# Editing a nanobody against a Flavobacteriaceae GxxExxY protein

A leucine on a loop near the target's C-terminus is the most distinctive residue of this site, met by both framework and CDR3 side chains of the starting nanobody. The target is a GxxExxY protein from Flavobacteriaceae, possibly a single domain of it. Every structure and verdict here comes from computer prediction, with no assay behind it.

Target sequence: MDDLIYKDALEFEFNENNIHYEREKEYSVNYKNSILKHKFYADFIIHDKIILEIKTVECFNNSHYNQCLNYLKISGNKLAILVNFNLTSLEYKRIVDTKK

Starting nanobody: QVQLVESGGGSVQAGGSLRLSCAASGSGFILLQVGWFRQAPGKEREGVAALNALTGPTYYADSVKGRFTVSLDNAKNTVYLQMNSLKPEDTALYYCAARAFLYDSALNVDVEVYWGQGTQVTVSA

Predicted structure:
């Protein structure tokens, strides 16, 4: 519930500040050279460059990080920002494609 | 870039009230989350109150529920902490903190957390 309303409010702010974005961008997940059945939807793509992913969790785990890494690999984007909107936490994580 | 400047600290007798302010200034930012933290001598810093800057929900530490109120004036980008029924144990250095989405004309974006320098609150018995 908070995630949906928070995303709506953030979308309003993007529009008010002339920030170009796409919302709920669909990505396929590659795992061991297979495309998984279930798709993931990135919360926002900002300026066609940066993935913004919003969570409301107690803390981040490897699944959250791996989701963002897969978005970067599939999209060709270089940066994902994972933000935890839990009110008791200021946690966020920058996830970069380090291109081996 | 965001700068946070606190004000409103001071000394008050137990049972009194104080109102802290934290003005956020700069350009190219959207406030996501704002809040107040405090640190008393010899103790770890603790969260006091927080507010979702976009949608309004608030959080309060149990020790301050019903006595403290956090609010945000969006027109001024200013966060307030109204502190009522103050107790000596509320004595601490109070910090404003904000998580902000940053953007610029070169299409760069980021999310960062900013801290104020702190304002002292002293409550005498």
């Amino acid at each position: 519930m908070d995630d949906l309303i928070y995303k709506d409010a953030l979308e309003f702010e993007f529009n008010e500040n002339n920030i170009h974005y796409e919302r709920e961008k669909e990505y396929s997940v590659n795992y061991k050279n297979s495309i998984l059945k279930h798709k993931f939807y990135a919360d926002f793509i900002i300026h066609d460059k940066i993935i913004l992913e919003i969570k409301t969790v107690e803390c981040f785990n490897n699944s959250h990080y791996n989701q963002c890494l897969n978005y970067l690999k599939i999209s060709g984007n270089k940066l994902a920002i994972l933000v935890n909107f839990n009110l008791t936490s200021l946690e966020y994580k920058r996830i970069v494609d380090t291109k081996k | 870039q965001v700068q946070l400047v606190e004000s409103g600290g001071g000394s008050v007798q137990a049972g009194g009230s104080l109102r802290l302010s934290c003005a956020a200034s700069g350009s190219g930012f959207i406030l996501l989350q704002v809040g107040w933290f405090r640190q008393a001598p010899g103790k770890e810093r603790e969260g006091v109150a927080a507010l979702n800057a976009l949608t309004g929900p608030t959080y309060y530490a149990d020790s301050v529920k019903g006595r403290f109120t956090v609010s945000l004036d969006n027109a001024k980008n200013t966060v307030y902490l109204q502190m009522n029924s103050l107790k000596p144990e509320d004595t601490a250095l109070y910090y404003c903190a904000a998580r902000a989405f940053l953007y610029d004309s070169a299409l760069n974006v980021d999310v960062e957390v900013y801290w104020g320098q702190g304002t002292q609150v002293t409550v005498s018995a």

Numbering runs sequentially along each chain and follows no antibody scheme. That leucine is the target's Leu90. Beside its loop lie strands carrying Ile46, Ile81, Val83 and Arg94, and the site extends to a helix running from Ile5 to Asn17. All edits are in the nanobody. Each variant is built on, and compared with, the best design so far, called the incumbent.

## Leucine in place of Phe101

With leucine in place of Phe101 in CDR3, predicted binding is about the same. The phenylalanine lies against the target's Phe14, Ile19 and Ile46, while leucine keeps only Phe14. Nearby, the backbone hydrogen bond from the binder's Leu107 moves from the target's His47 to Lys49. A smaller hydrophobic group seems sufficient here, but the starting design remains the incumbent.

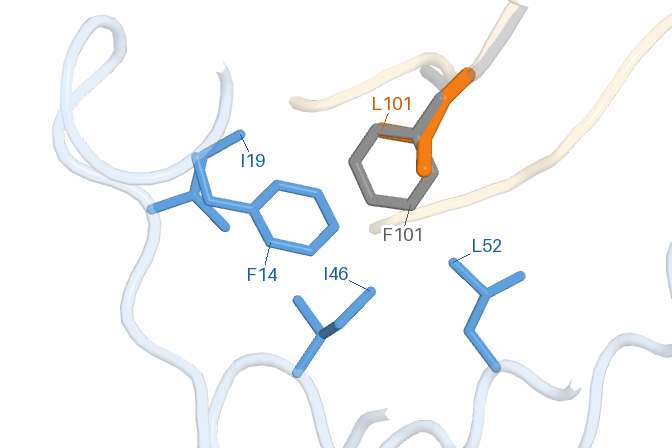
Leucine in place of Phe101 near Phe14, Ile19 and Ile46, with the old side chain gray, the new one orange and target residues blue. Dashes in these pictures mark polar contacts in a single prediction; the description keeps to bonds found in a majority of the models.

## Lysine in place of Asn52, phenylalanine in place of Leu54

Two CDR2 edits, lysine in place of Asn52 and phenylalanine in place of Leu54, make the modelled interaction weaker. In the incumbent, Asn52 rests on the target's Tyr6 and Leu54 on its Leu10. The variant cannot be placed reliably, so its contacts are unknown. A long charged chain or a broad ring may fit poorly against this helix. Neither is kept.

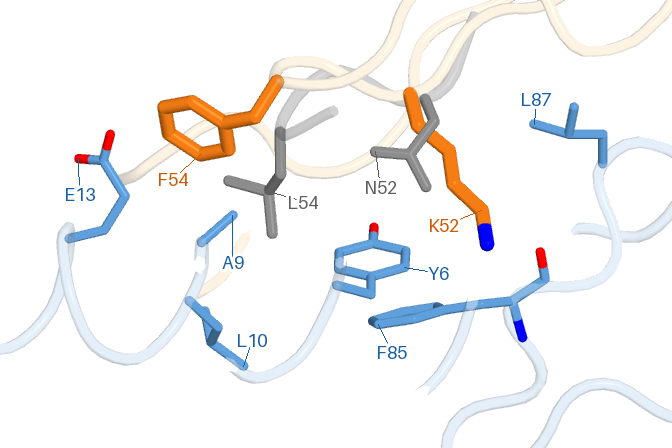
Lysine in place of Asn52 and phenylalanine in place of Leu54, overlaid on the earlier pose near the target's Tyr6, Leu10 and Phe85.

## Tyrosine in place of Leu32, phenylalanine in place of Leu107

The modelled interface deteriorates with tyrosine in place of Leu32 in CDR1 and phenylalanine in place of Leu107 in CDR3. Leu32 originally contacts the target's Phe85, and Leu107 leans on its His47. No dependable arrangement emerges for the variant. Either aromatic ring could be too bulky, and both edits are dropped.

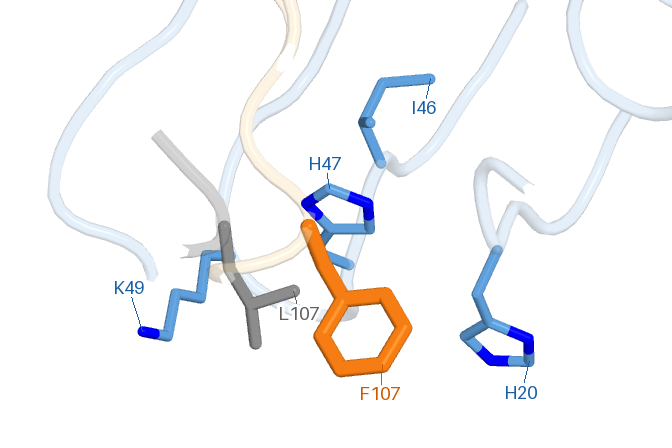
Phenylalanine in place of Leu107, superimposed on the earlier pose beside the target's Ile46, His47 and Lys49.

## Arginine in place of Gln33, phenylalanine in place of Leu107

Pairing arginine in place of Gln33 with phenylalanine in place of Leu107 is predicted to be harmful. Gln33, in CDR1, lies on the target's Leu87 and hydrogen-bonds to the backbone of Ser89, a fit that longer, charged arginine may not reproduce. The variant's position is too uncertain to tell. Phe107 recurs from the previous variant, which raises suspicion without isolating it. The incumbent stands.

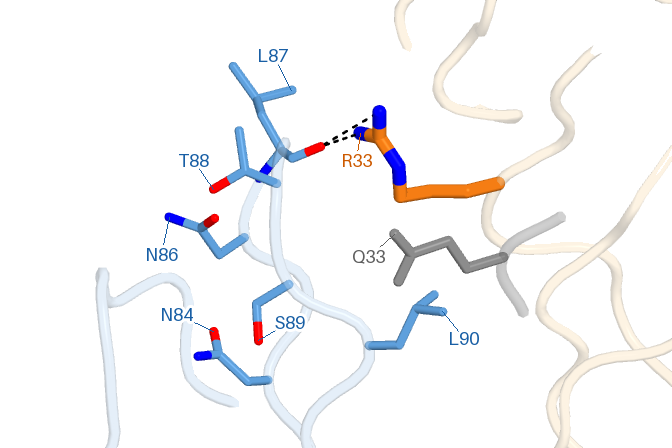
Arginine in place of Gln33 beside the target's Leu87, Ser89 and Leu90.

## Proline in place of Tyr59, isoleucine in place of Phe101

Predicted binding is weaker with proline in place of Tyr59 and isoleucine in place of Phe101. The CDR2 tyrosine covers the target's Leu87 and Thr88, and the variant has no trustworthy placement. Proline removes that ring and a backbone hydrogen-bond donor, making it a plausible cause, especially as position 101 tolerates leucine. Isoleucine branches closer to the backbone, though, and may contribute. Both are discarded.

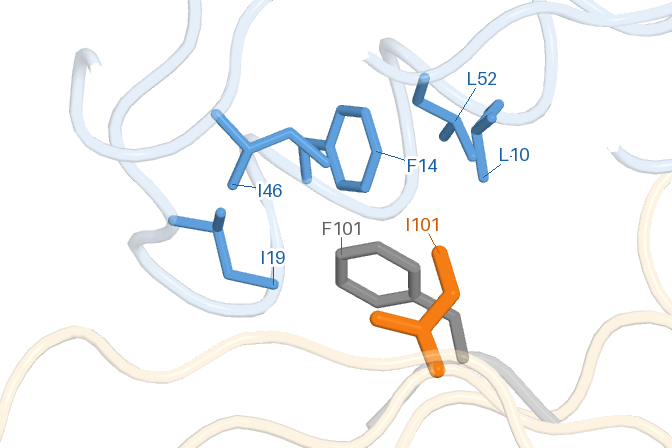
Isoleucine in place of Phe101 near the target's Phe14, Ile19 and Ile46.

## Valine in place of Leu51

Valine in place of Leu51 is predicted to be harmless, though no improvement. Both side chains only graze the target's Leu87, so shortening this CDR2 residue probably changes little at the interface. The incumbent keeps leucine.

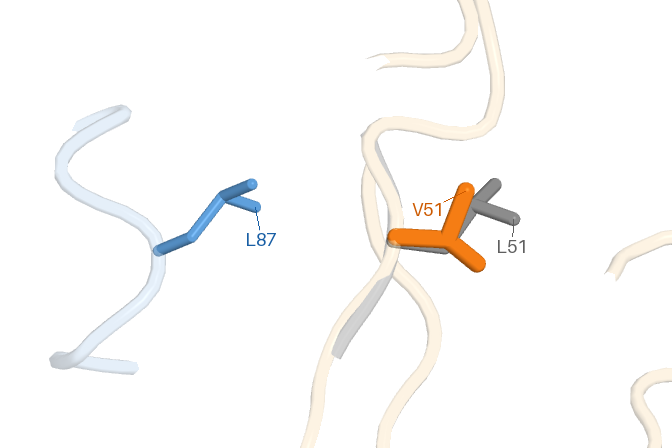
Valine in place of Leu51 near the target's Leu87.

## Phenylalanine in place of Arg99, serine in place of Glu112

The modelled interface improves with phenylalanine in place of Arg99 and serine in place of Glu112, both in CDR3. The arginine lies on the target's Val83 and Leu90 and hydrogen-bonds to the backbone of Asn84, Ser89, Leu90 and Glu91. Phenylalanine gives up those bonds, keeps the hydrophobic contacts and adds the target's Tyr92. Position 112 only brushes Tyr92, before and after. Elsewhere, the binder's Ala50 meets the target's Leu87, and its Leu54 reaches Ala9.

Burying a charge costs favorable contact with water, so a nonpolar ring may suit this patch better despite the lost bonds. The serine's share cannot be separated. Both edits enter the new incumbent.

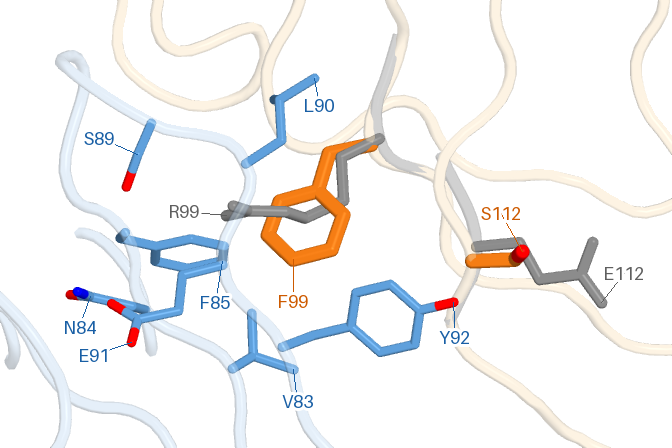
Phenylalanine in place of Arg99 and serine in place of Glu112, with the target's Val83, Leu90 and Tyr92.

## Glutamine in place of Tyr103, alanine in place of Asp110

With glutamine in place of Tyr103 and alanine in place of Asp110, the modelled interaction gets much weaker. In the incumbent's CDR3, Tyr103 hydrogen-bonds to the target's Asn17 and rests on Ile19, while Asp110 forms a salt bridge with its Arg94. Alanine cannot make that bridge, and glutamine lacks the ring. The variant has no reliable placement, suggesting that at least one of these interactions helps hold the loop. Neither edit is retained.

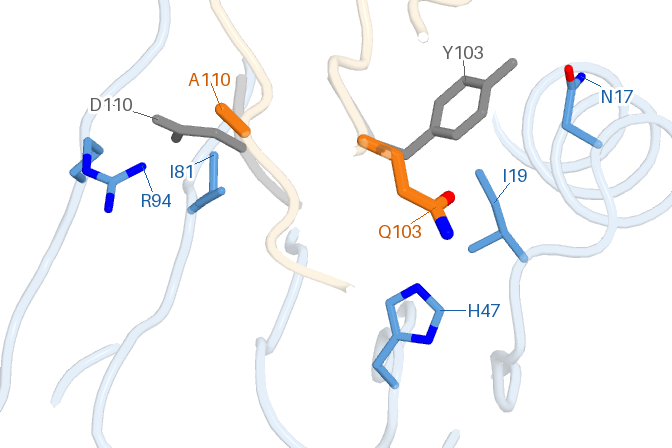
Glutamine in place of Tyr103 and alanine in place of Asp110, near the target's Asn17, Ile19 and Arg94.

## Methionine in place of Thr58, histidine in place of Phe99

Methionine in place of Thr58, together with histidine in place of Phe99, is predicted to be very harmful. Thr58 in CDR2 hardly reaches the target's Leu87, whereas Phe99 sits against its Val83, Leu90 and Tyr92. The variant's contacts cannot be resolved. A polar histidine ring may be a poor match for that patch, although methionine could share the blame. The incumbent is unchanged.

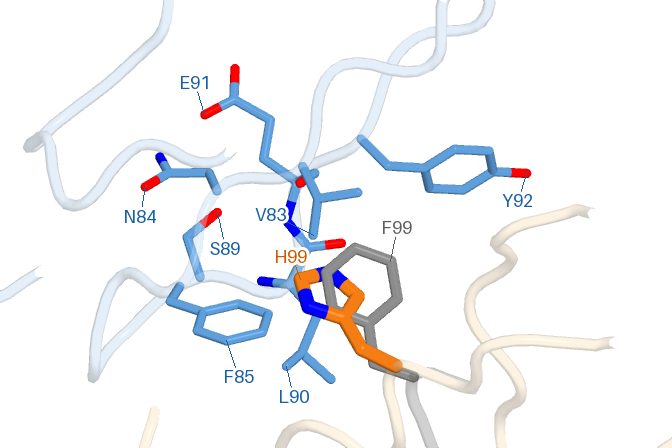
Histidine in place of Phe99 by the target's Val83, Leu90 and Tyr92.

## Isoleucine in place of Val111

Isoleucine in place of Val111 leaves the modelled interaction essentially level. Either CDR3 residue contacts the target's Ile81 and Val83, so the extra carbon seems to fit without finding a new partner. The binder's Trp115 loses touch with the target's Leu90. Valine stays.

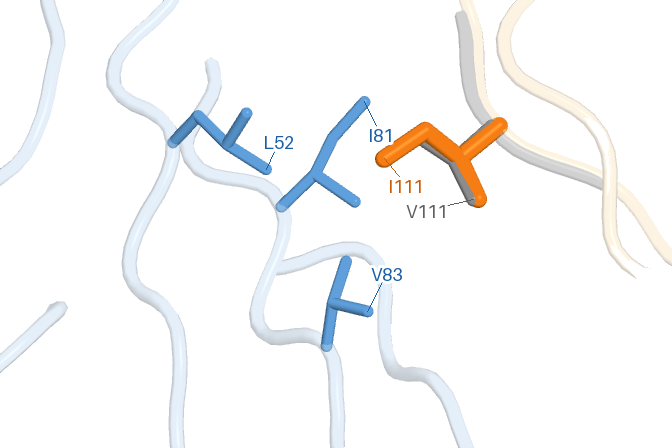
Isoleucine in place of Val111 alongside the target's Ile81 and Val83.

## Methionine in place of Phe99, glycine in place of Leu107

Predicted binding is stronger with methionine in place of Phe99 and glycine in place of Leu107. Methionine keeps the target's Val83 and Leu90 and trades Tyr92 for Glu91, while the binder's Val111 picks up Tyr92. Glycine all but gives up the leucine's contact with the target's His47. The binder's Gln33 shifts from the target's Leu90 toward Phe85, and Trp115 leaves Leu90.

Flexible methionine may mould to the patch better than a rigid ring, or glycine may let CDR3 settle more easily. Neither is tested alone, and both pass into the new incumbent.

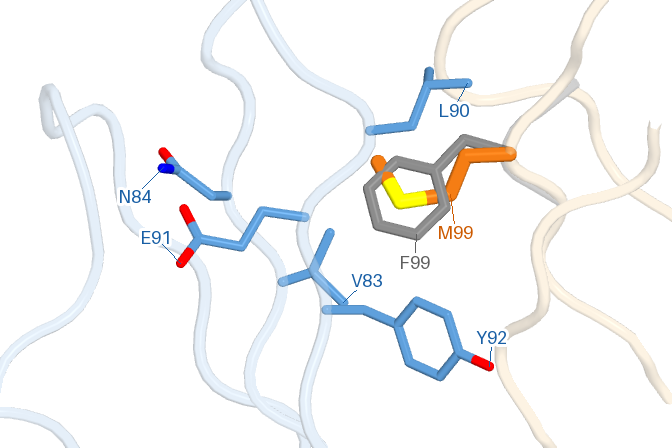
Methionine in place of Phe99 among the target's Val83, Leu90, Glu91 and Tyr92.

## Tryptophan in place of Leu54, tyrosine in place of Ala97

Tryptophan in place of Leu54 and tyrosine in place of Ala97 together weaken the modelled interaction. Tryptophan retains the target's Ala9, Leu10 and Phe85 and adds Glu13. The CDR3 tyrosine presses on the target's Leu90, which alanine scarcely reaches, and the binder's Asn52 gains hydrogen bonds to Tyr6 and the Phe85 backbone.

However, the binder's Gln33 loses its contact with the target's Phe85 and its hydrogen bonds to the backbone of Asn86 and Ser89. The larger rings may disturb the fit along this loop, outweighing what they add. Both are rejected.

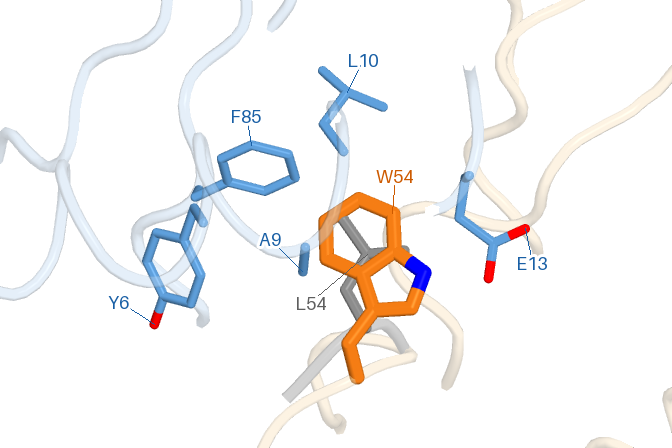
Tryptophan in place of Leu54 near the target's Ala9, Leu10, Glu13 and Phe85.

## Leucine in place of Pro57, tryptophan in place of Val111

The modelled interface deteriorates sharply with leucine in place of Pro57 and tryptophan in place of Val111. Position 57 stays at the margin, now skimming the target's Tyr6 as well as Leu87. Tryptophan adds the target's Ile46 and Leu52 to valine's Ile81, Val83 and Tyr92, while the binder's Gln33 loses Phe85. These contacts do not explain so large a decline. Crowding at 111, where isoleucine fits, or a loss of proline's stiffness in CDR2 could be responsible. The incumbent holds.

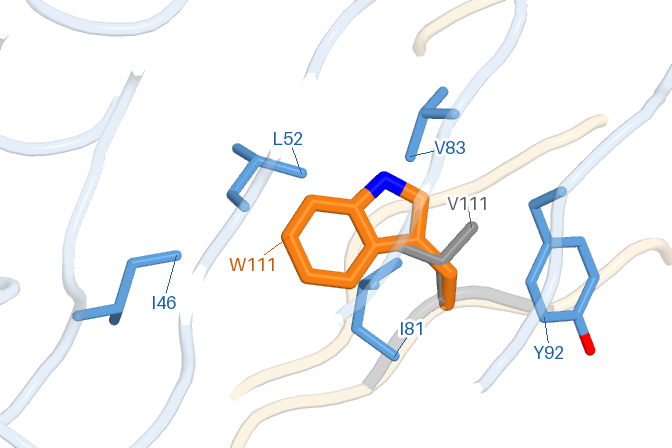
Tryptophan in place of Val111 among the target's Ile46, Leu52, Ile81, Val83 and Tyr92.

## Leucine in place of Phe101, alongside Met99

On the current incumbent, leucine in place of Phe101 makes no appreciable difference to predicted binding. Phenylalanine now contacts the target's Phe14 and Leu52, and leucine again keeps only Phe14. The binder's Val109 also loses the target's Ile50. An aromatic ring appears optional at 101, but with nothing gained, phenylalanine remains.

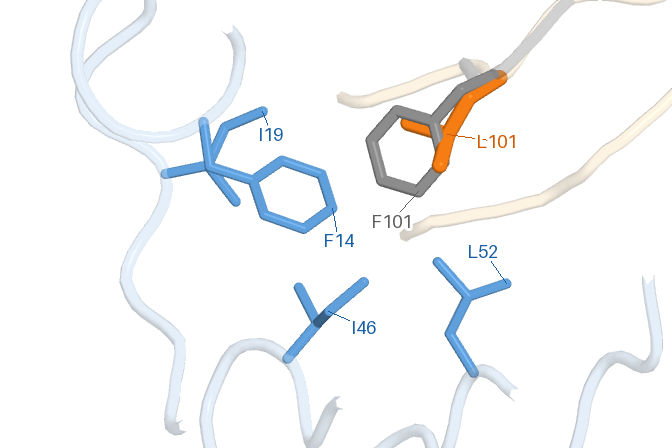
Leucine in place of Phe101 beside the target's Phe14 and Leu52.

## Valine in place of Thr55

Valine in place of Thr55 is predicted to be helpful. The CDR2 threonine lies on the target's Ile5 and Tyr6, and valine keeps both while reaching Met1. The binder's Gln33 also moves from the target's Phe85 back to Leu90. Valine has nearly threonine's shape, with a methyl replacing the hydroxyl, which probably suits these hydrophobic neighbours. This edit comes alone, so it earns the credit, and it joins the incumbent.

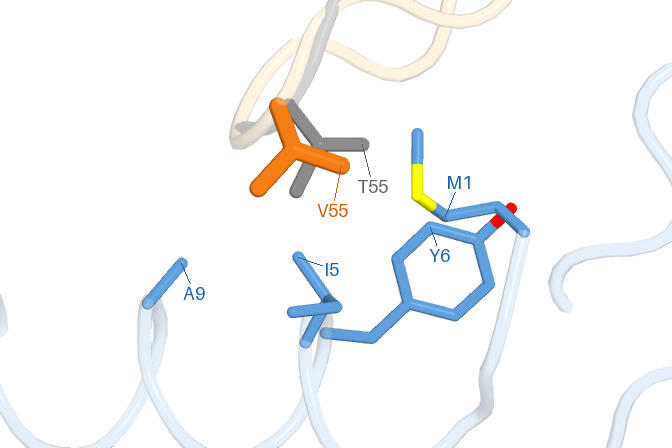
Valine in place of Thr55 next to the target's Met1, Ile5 and Tyr6.

## Arginine in place of Leu51, proline in place of Gly107

Predicted binding is far weaker with arginine in place of Leu51 and proline in place of Gly107. Both original residues are peripheral: Leu51 grazes the target's Leu87, and Gly107 its His47 and Lys49. The variant cannot be positioned with confidence. Loop shape is a possible cause, since proline restricts the backbone and arginine puts a charge where leucine and valine both work. Neither edit is kept.

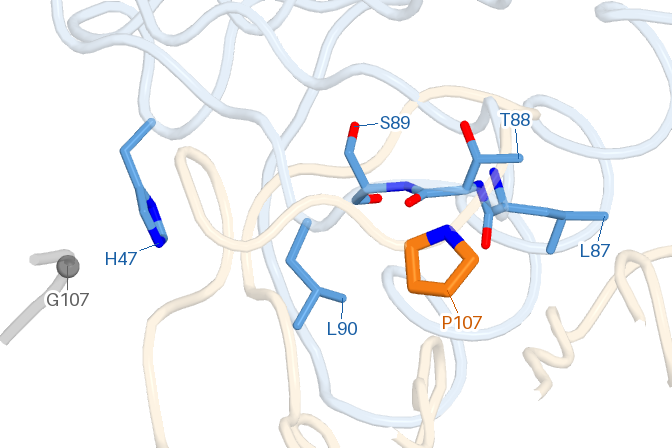
Proline in place of Gly107, laid over the earlier pose with the target's His47 and its Leu87 to Leu90 loop.

## The resulting design

The best design is the variant that introduces Val55. Relative to the start, it has valine in place of Thr55, methionine in place of Arg99, glycine in place of Leu107 and serine in place of Glu112. Its predicted binding is much stronger, though the modelled interface is only moderately certain.

Final nanobody: QVQLVESGGGSVQAGGSLRLSCAASGSGFILLQVGWFRQAPGKEREGVAALNALVGPTYYADSVKGRFTVSLDNAKNTVYLQMNSLKPEDTALYYCAAMAFLYDSAGNVDVSVYWGQGTQVTVSA

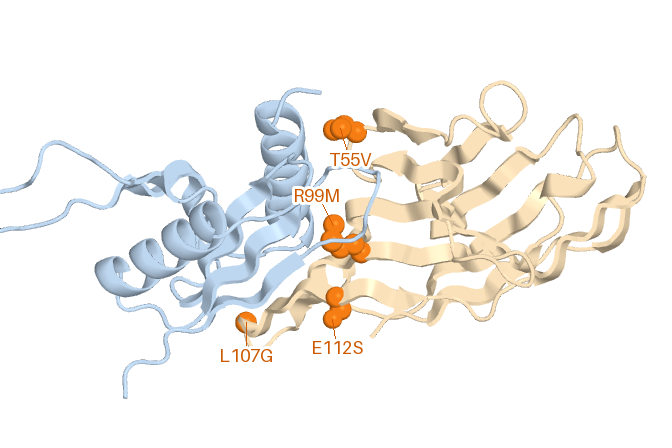
The whole final complex, with the target pale blue, the binder pale orange and side chains that differ from the start as orange spheres.

## What the predictions favor against this target

The predictions favor medium-sized hydrophobic side chains over the target's Ile81, Val83, Leu90 and Tyr92: methionine at binder position 99, valine or isoleucine at 111, and valine at 113. Along the target's helix, they favor valine at 55 against Met1, Ile5 and Tyr6, leucine at 54 against Ala9 and Leu10, and phenylalanine or leucine at 101 against Phe14.

The best model also keeps specific polar partners, none tested alone: the binder's Gln33 with the target's Ser89 backbone, Tyr103 with Asn17, and Asp110 with Arg94. The binder's Leu32 and Tyr59 cover the target's Phe85 and Leu87, respectively, and position 107 needs no side chain.

The predictions disfavor variants with added bulky rings at 32, 54, 97, 107 or 111, positive charges at 33, 51 or 52, histidine at 99, or proline at 59 or 107. Each of these comes paired with another edit, so they are cautions about combinations. More contact does not by itself mean stronger predicted binding here, and a close nonpolar fit that preserves the polar partners appears to serve best.